Client: The target is a nucleotidyl transferase from Pseudomonadota.

Target sequence: MRALILAAGRGNRLGSLTAEKPKCLITIKEKTLLSMMVLNFKKIAINEICVVTGYKNKKIKLNNCRFIHNKHWKRSNMVYSLLCADQWLRNESCIIAYGDIFSSLRNLIQLKKTKANIAITFDRLWRSLWSARFKKPLEDAETFKKNKDNYLIEIGKKPKNYGEVHGQFMGLIKITPKGWKKIKNFTNDLNPELVKKISTTELLQLLVENKFKVRCIPVQGQWGEVDIPSDIKLYKKKFKQLS

Starting minibinder: MSRSERREYRRLERAFRRRLAAAAPALPDNPADRRAIQLIRDRQVREGIFDPETIAFLDSLLA

Modelled complex:
């Protein structure tokens, strides 16, 4: 099993904190988000790790990782970064992580164990984390709906109420070679300019609307996403509880 | 967001609009493309970092 870290983005909402370095090099407890994720993959016996780079890619200094550069990082979204790693994803199951998150070993192990061809984790305790991060949690949330068998129905829209949010997607995906072949074939049928523009949650929504099965793995917190400067302050205080 | 960052986003959105317009005759016939356009449009409005001219263009493709 392999790992892939999507680290091409700048993180403009972090202001001066990403003026000279990419988002994945933001530190919590004297470790970068990137180094924490790499270490956690190794702790669960995943030693083949690739990083998709873009903004300020020359600032990333890690040994024992492979690097793929998304040269279109400025005008493309996360799905295009995923497609840059096609050769990495073709022949071996892979856990894909956003470069702006940290997560517990328990959450990564739960995702590693699934047999599904396409699986995502979602945080059932999202209201606790969102309430600590945001004044109005529902206004900063996206829809997440799954059926009783834990297959995804809907993701990534503006929720009208808390009932439309069964949890929050946390930027952790597992894809088998069979799952990747289906995704690649689907994206090949899309207009290339649209493919460059779509987000991960938009891809997931398109897949479920086109009858693809996406398995949802429930987790109970123990993660964080760095998107605004106050997130860093929060996580420095609560790292033990969230990691 | 700074004024220079806002200008850069607008420039990138105009370039996206121009490139997509070159493909526009084929887009309404592919349901997946049409749905991707709708999802992109909704995200731009939700995120508040949007170019109204690009949103209007996307709406015209969905009409």
């Amino acid at each position: 099993m392999r790992a892939l870290i999507l680290a091409a983005g700048r993180g403009n909402r972090l202001g001066s904190l990403t003026a000279e370095k990419p988002k994945c090099l933001i530190t919590i407890k004297e470790k970068t988000l990137l180094s924490m994720m790499v270490l956690n993959f190794k702790k669960i016996a995943i030693n083949e790790i690739c990083v998709v780079t873009g903004y300020k890619n020359k600032k990333i200094k890690l040994n024992n990782c492979r690097f793929i550069h998304n040269k279109h990082w400025k005008r493309s979204n996360m799905v295009y970064s995923l497609l840059c790693a096609d050769q990495w994803l073709r022949n071996e199951s892979c856990i894909i992580a956003y470069g702006d998150i940290f997560s517990s070993l328990r959450n990564l192990i739960q995702l590693k164990k699934t047999k599904a061809n396409i699986a995502i984790t979602f945080d059932r305790l999202w209201r606790s984390l969102w309430s600590a991060r945001f004044k109005k949690p529902l206004e900063d949330a996206e829809t997440f709906k799954k059926n009783k068998d834990n297959y995804l129905i809907e993701i990534g829209k503006k929720p009208k109420n808390y009932g439309e949010v069964h949890g929050q997607f946390m930027g952790l995906i597992k894809i088998t070679p069979k799952g990747w072949k289906k995704i690649k074939n689907f994206t090949n049928d899309l207009n290339p300019e649209l493919v460059k523009k779509i987000s991960t949650t938009e891809l997931l929504q398109l897949l479920v609307e086109n009858k693809f099965k996406v398995r949802c793995i429930p987790v109970q917190g123990q993660w964080g996403e760095v998107d605004i400067p106050s997130d860093i302050k929060l996580y420095k205080k609560k790292f033990k509880q969230l990691s | 967001m700074s004024r220079s960052e806002r200008r850069e986003y607008r420039r990138l959105e105009r370039a996206f609009r121009r490139r997509l317009a070159a493909a526009a005759p084929a887009l309404p016939d592919n349901p997946a493309d049409r749905r991707a356009i709708q999802l992109i449009r909704d995200r731009q409005v939700r995120e508040g970092i949007f170019d109204p001219e690009t949103i209007a263009f996307l709406d015209s493709l969905l009409a």

Consultant: All structures and binding outcomes here are computed, not measured.

Client: Would Glu5Tyr/Asp33Trp in the binder disrupt binding?

Consultant: No, predicted binding looks undisturbed, and the starting design remains the parent, our best so far. In helix 1, Tyr5 trades a glancing contact with target Arg10 for packing against target Asn12. In helix 2, Asp33 touches target Leu190, Asn191 and Leu194 and hydrogen-bonds to the Asn191 backbone; Trp33 keeps only Leu194. Gains and losses may cancel.

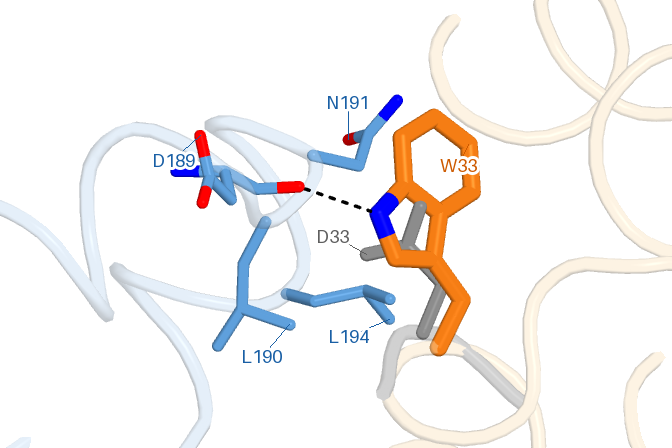
Asp33Trp beside target Asp189, Leu190, Asn191 and Leu194, with the old side chain gray, the new one orange and target residues blue. These views use one predicted model apiece and draw its polar contacts as dashes; some don't hold up in repeat predictions, and the text doesn't count them.

Client: How does Tyr9Ser/Phe16Arg affect affinity?

Consultant: Predicted affinity falls sharply, so we keep the parent. Both sit in helix 1, where neither residue at position 9 makes steady contact. Phe16 lies against target Glu193 and Lys197, whereas Arg16 finds no lasting partner, and the helix loses its salt bridges to target Lys74 and Lys197. The ring plausibly seats this helix.

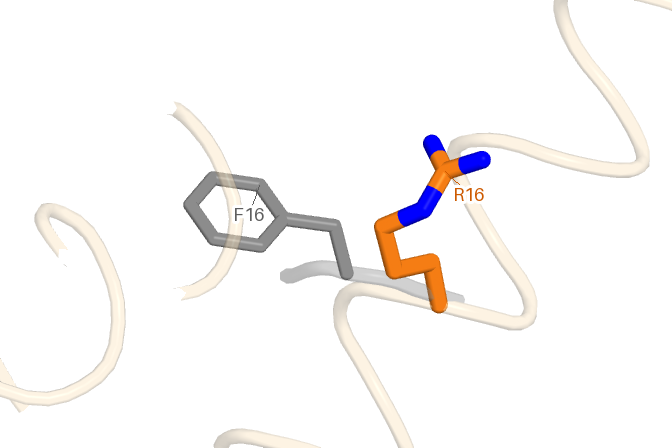
Phe16Arg, with the old binder laid onto the new pose and no target residue near enough to draw.

Client: Should Tyr9Glu/Leu39Phe bind worse than the parent?

Consultant: Yes, far worse in the prediction, so it is dropped. Glu9 only grazes target Gln87. In helix 2, Leu39 fits against target Glu202, Gln205 and Leu206; Phe39 leaves Leu206 and reaches Gly156 and Lys157, and the binder docks differently. The ring may be too bulky, though both failed pairs also remove Tyr9.

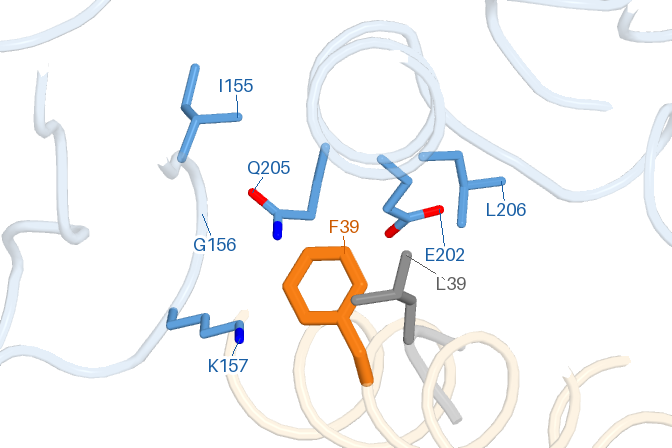
Leu39Phe among target Ile155, Gly156, Lys157, Glu202, Gln205 and Leu206.

Client: Does Ala15Glu/Phe50Arg improve complementarity?

Consultant: Yes, modelled binding improves, making this the new parent. Ala15 in helix 1 has no steady partner, but Glu15 forms a salt bridge with target Arg75. Loop position 50 stays off the interface, while binder Ala36 now meets target Leu194. Charge pairing could explain the gain, but neither change is tested alone.

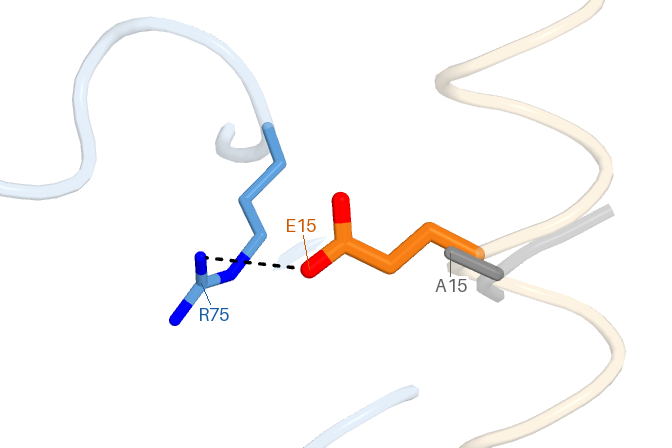
Ala15Glu with target Arg75.

Client: Would Glu13Gln/Arg19Lys disrupt binding?

Consultant: Yes, predicted binding is badly disrupted, and the parent stays. Neutral Gln13 loses Glu13's salt bridge to target Lys197, and Lys19 loses Arg19's contact with target Glu193. Binder Glu8 and Glu15 also lose their bridges, suggesting that helix 1 loosens as a whole.

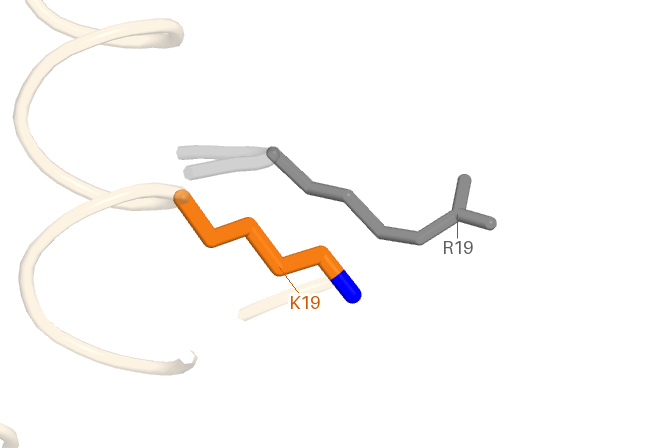
Arg19Lys, with the old binder laid onto the new pose and no target residue within drawing range.

Client: What does Glu13Arg/Asp33Phe do to affinity?

Consultant: Computed affinity decreases, so neither change is kept. Arg13 brings the same charge as target Lys197, and that bridge disappears again. Phe33 touches target Asn191 and Leu194 but cannot supply the aspartate's hydrogen bond. Either loss could contribute.

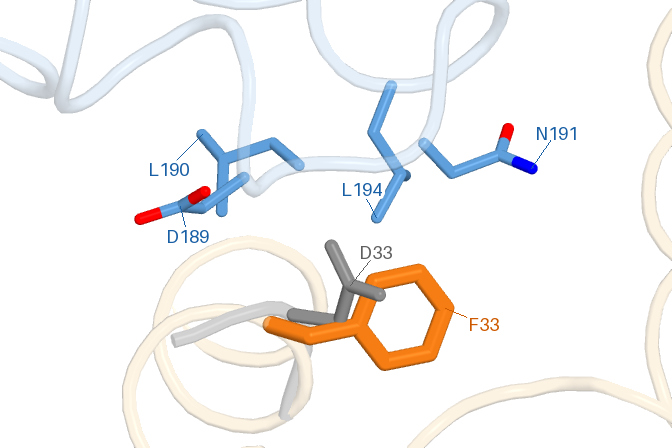
Asp33Phe beside target Asp189, Leu190, Asn191 and Leu194.

Client: Should Ala23Ser/Leu27Ile/Ile49Pro bind worse than the parent?

Consultant: No, it is predicted to bind better and becomes the parent. Ala23 in helix 1 merely brushes target Asn191, whereas Ser23 hydrogen-bonds to it through both side chain and backbone. In the loops, Ile27 touches that asparagine less than Leu27 does, and position 49 makes no steady contact. Serine's polar fit is a likely but unisolated cause. The gain comes despite binder Glu15 losing its salt bridge.

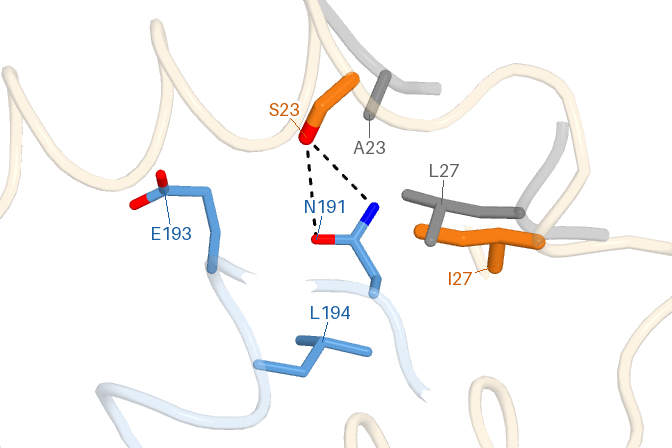
Ala23Ser and Leu27Ile near target Asn191, Glu193 and Leu194.

Client: Does Arg19Lys/Ile37Val improve complementarity?

Consultant: No, modelled binding worsens greatly, and we retain the parent. Lys19 keeps Arg19's contact with target Glu193 but stops packing against target Arg75. In helix 2, Val37 still meets target Leu194, as Ile37 does, but binder Ala36 no longer reaches it. A smaller side chain may loosen this hydrophobic patch, though the contacts hardly explain so large a drop.

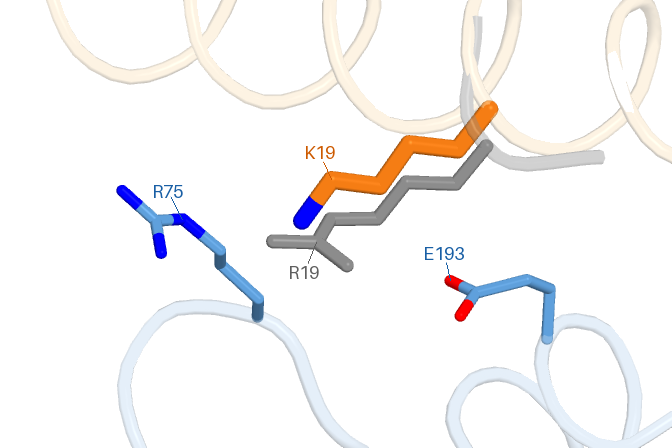
Arg19Lys with target Arg75 and Glu193.

Client: Would Arg11Ala/Arg19Lys/Ile37Val disrupt binding?

Consultant: Yes, severely, by prediction, so it too is discarded. Position 11 in helix 1 has no steady contact either way, and Val37 still touches target Leu194. Lys19 now loses its partners, while binder Glu5 and Leu12 let go of target Arg10 and Lys74, respectively. Removing Arg11 does not rescue the pair.

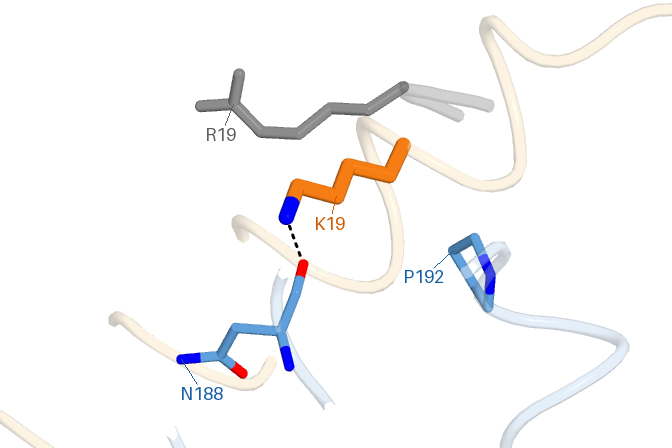
Arg19Lys with target Asn188 and Pro192, the old binder laid onto the new pose.

Client: How does affinity respond to Leu20Ile/Asp33Phe?

Consultant: Predicted affinity decreases, leaving the parent in place. Ile20 in helix 1 preserves Leu20's packing against target Glu193 and Leu194. Phe33 again gives up target Leu190 and the hydrogen bond to Asn191. That recurring loss is suspect, but Trp33 also lacks both and is tolerated alongside Tyr5, so they do not appear indispensable.

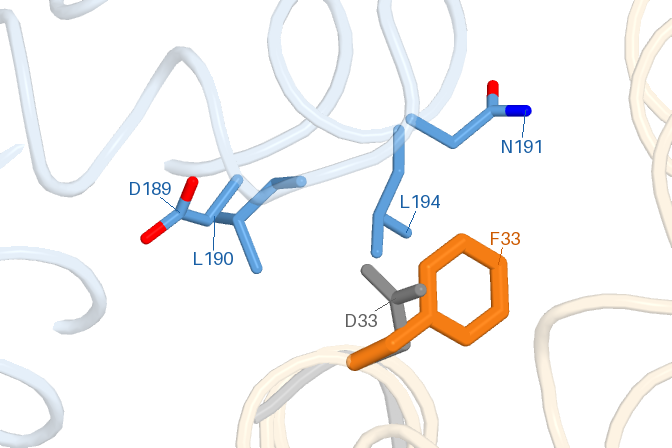
Asp33Phe with target Asp189, Leu190, Asn191 and Leu194.

Client: Should Glu15Pro/Glu47Tyr bind worse than the parent?

Consultant: Yes, it is expected to bind worse and is set aside. In helix 2, Tyr47 replaces a like-charge encounter with target Glu142 with packing and a hydrogen bond, but binder Arg46 loses its bridge to that glutamate. Pro15 gives up only a faint contact with target Arg75, yet proline lacks a backbone hydrogen-bond donor and may distort helix 1.

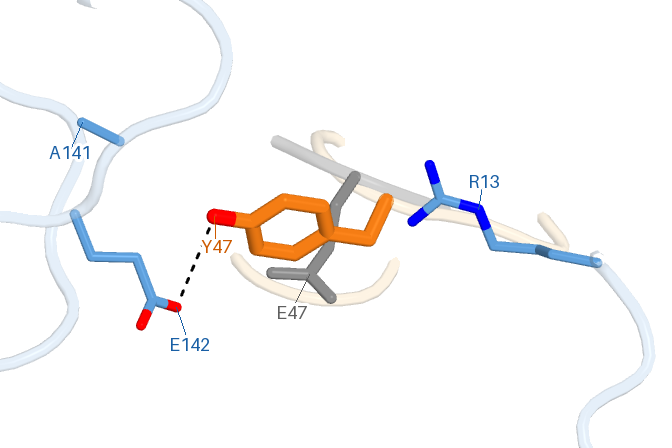
Glu47Tyr near target Arg13, Ala141 and Glu142.

Client: Does Arg19Lys/Pro25Arg improve complementarity?

Consultant: No, predicted binding is essentially unchanged, and the parent stands. Lys19 keeps target Glu193 while losing packing against Arg75, and loop position 25 has no steady partner before or after. Lysine can therefore be tolerated at 19. Unless Arg25 compensates, that points toward Ile37Val and Glu13Gln in the earlier losses.

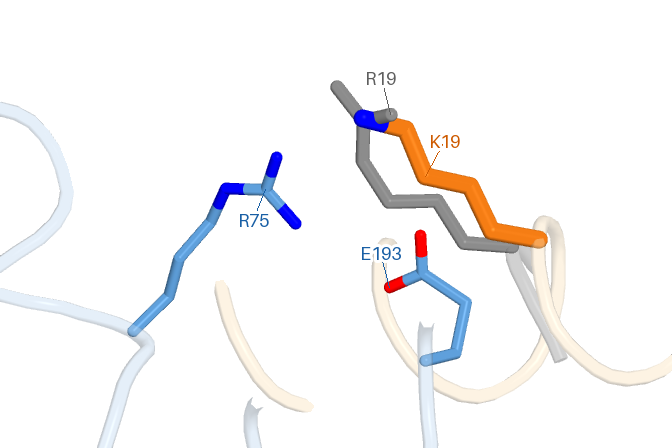
Arg19Lys beside target Arg75 and Glu193.

Client: Would Asp33Tyr/Arg43Tyr disrupt binding?

Consultant: Yes, predicted binding is far worse, so the parent stays. No reliable arrangement emerges from which to read new contacts. The parent's Arg43, in helix 2, forms a salt bridge with target Glu202 and hydrogen-bonds to the Lys197 backbone. Neutral tyrosine cannot make that bridge, and losing it along with Asp33 may remove too much anchoring.

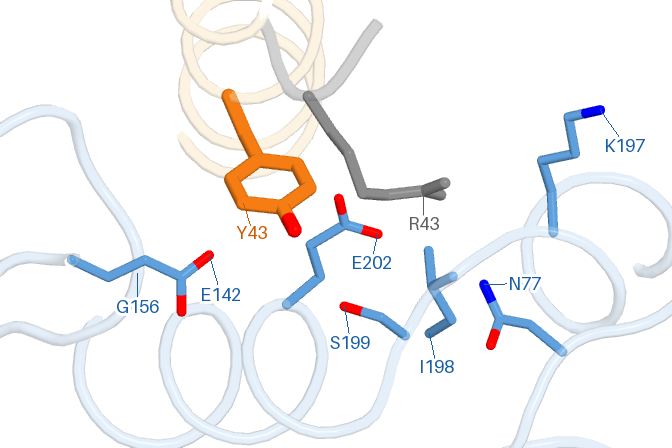
Arg43Tyr laid onto the earlier design's pose, among target Asn77, Glu142, Gly156, Lys197, Ile198, Ser199 and Glu202.

Client: What is the effect of Ile40Leu/Glu47Arg on affinity?

Consultant: There is no discernible effect on computed affinity, so neither is adopted. Leu40 in helix 2 rests against target Lys197 and Ile198 just as Ile40 does. Arg47 turns the like-charge pairing with target Glu142 into a salt bridge, perhaps adding little because binder Arg46 already engages it.

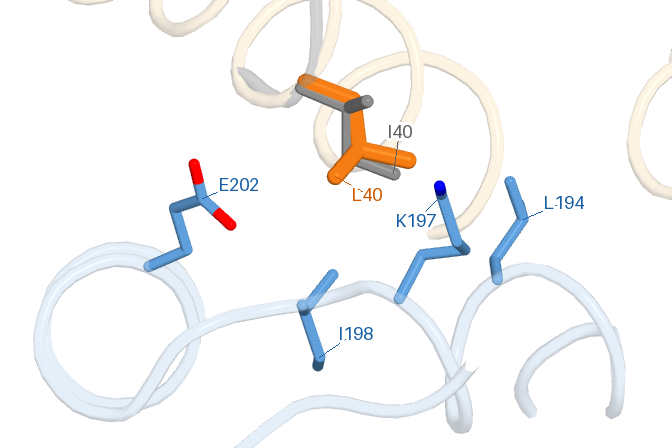
Ile40Leu among target Leu194, Lys197, Ile198 and Glu202.

Client: Should Ile27Asp/Ile40Arg bind worse than the parent?

Consultant: Yes, it is predicted to be far worse, with no trustworthy placement on the target, and is dropped. The parent's Ile27 only skims target Asn191, but Ile40 nestles against target Ile198 and Lys197. Arginine would put positive charge beside a hydrophobic residue and a lysine, a plausible mismatch, though Asp27 may contribute.

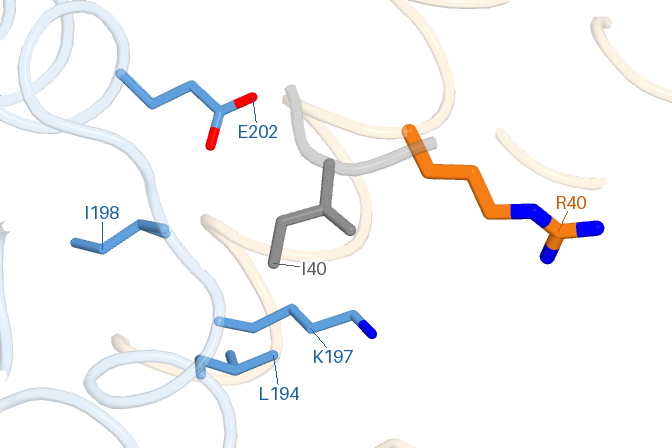
Ile40Arg laid onto the earlier design's pose, with target Leu194, Lys197, Ile198 and Glu202.

Client: Which design is best overall?

Consultant: The parent from step seven, carrying Ala15Glu/Ala23Ser/Leu27Ile/Ile49Pro/Phe50Arg. It is predicted to bind far better than the start, with a confidently modelled interface.

Final sequence: MSRSERREYRRLEREFRRRLAASAPAIPDNPADRRAIQLIRDRQVREGPRDPETIAFLDSLLA

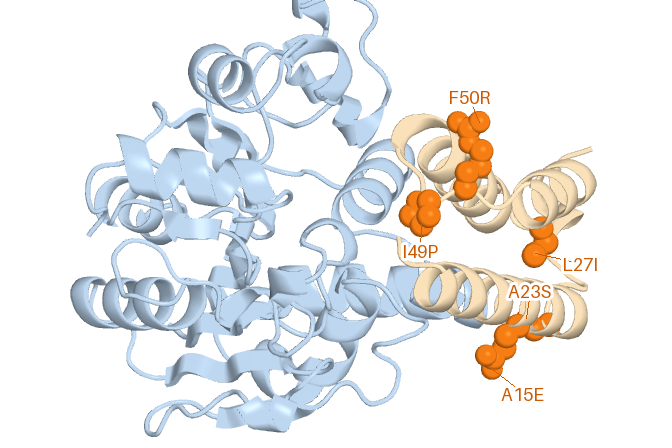
The whole final complex, target pale blue and binder pale orange, with side chains that differ from the start as orange spheres.

Client: What does this target want from a binder?

Consultant: The predictions favor hydrophobic side chains around target Leu194, Ile198 and Leu206 and along the stem of Lys197: binder Phe16, Leu20, Ile37, Leu39, and isoleucine or leucine at 40. They favor small polar partners for target Asn191, namely binder Ser23 and Asp33. Matched charges complete the interface, with binder Glu13 facing target Lys197, Arg43 facing Glu202, and Arg46 facing Glu142, although extra salt bridges do not automatically help.

Since changes come in groups, individual blame remains an inference. Still, the predictions favor avoiding arginine at binder positions 16 and 40, valine at 37, phenylalanine at 33 or 39, proline within helix 1, and loss of the native charge at 13 or 43.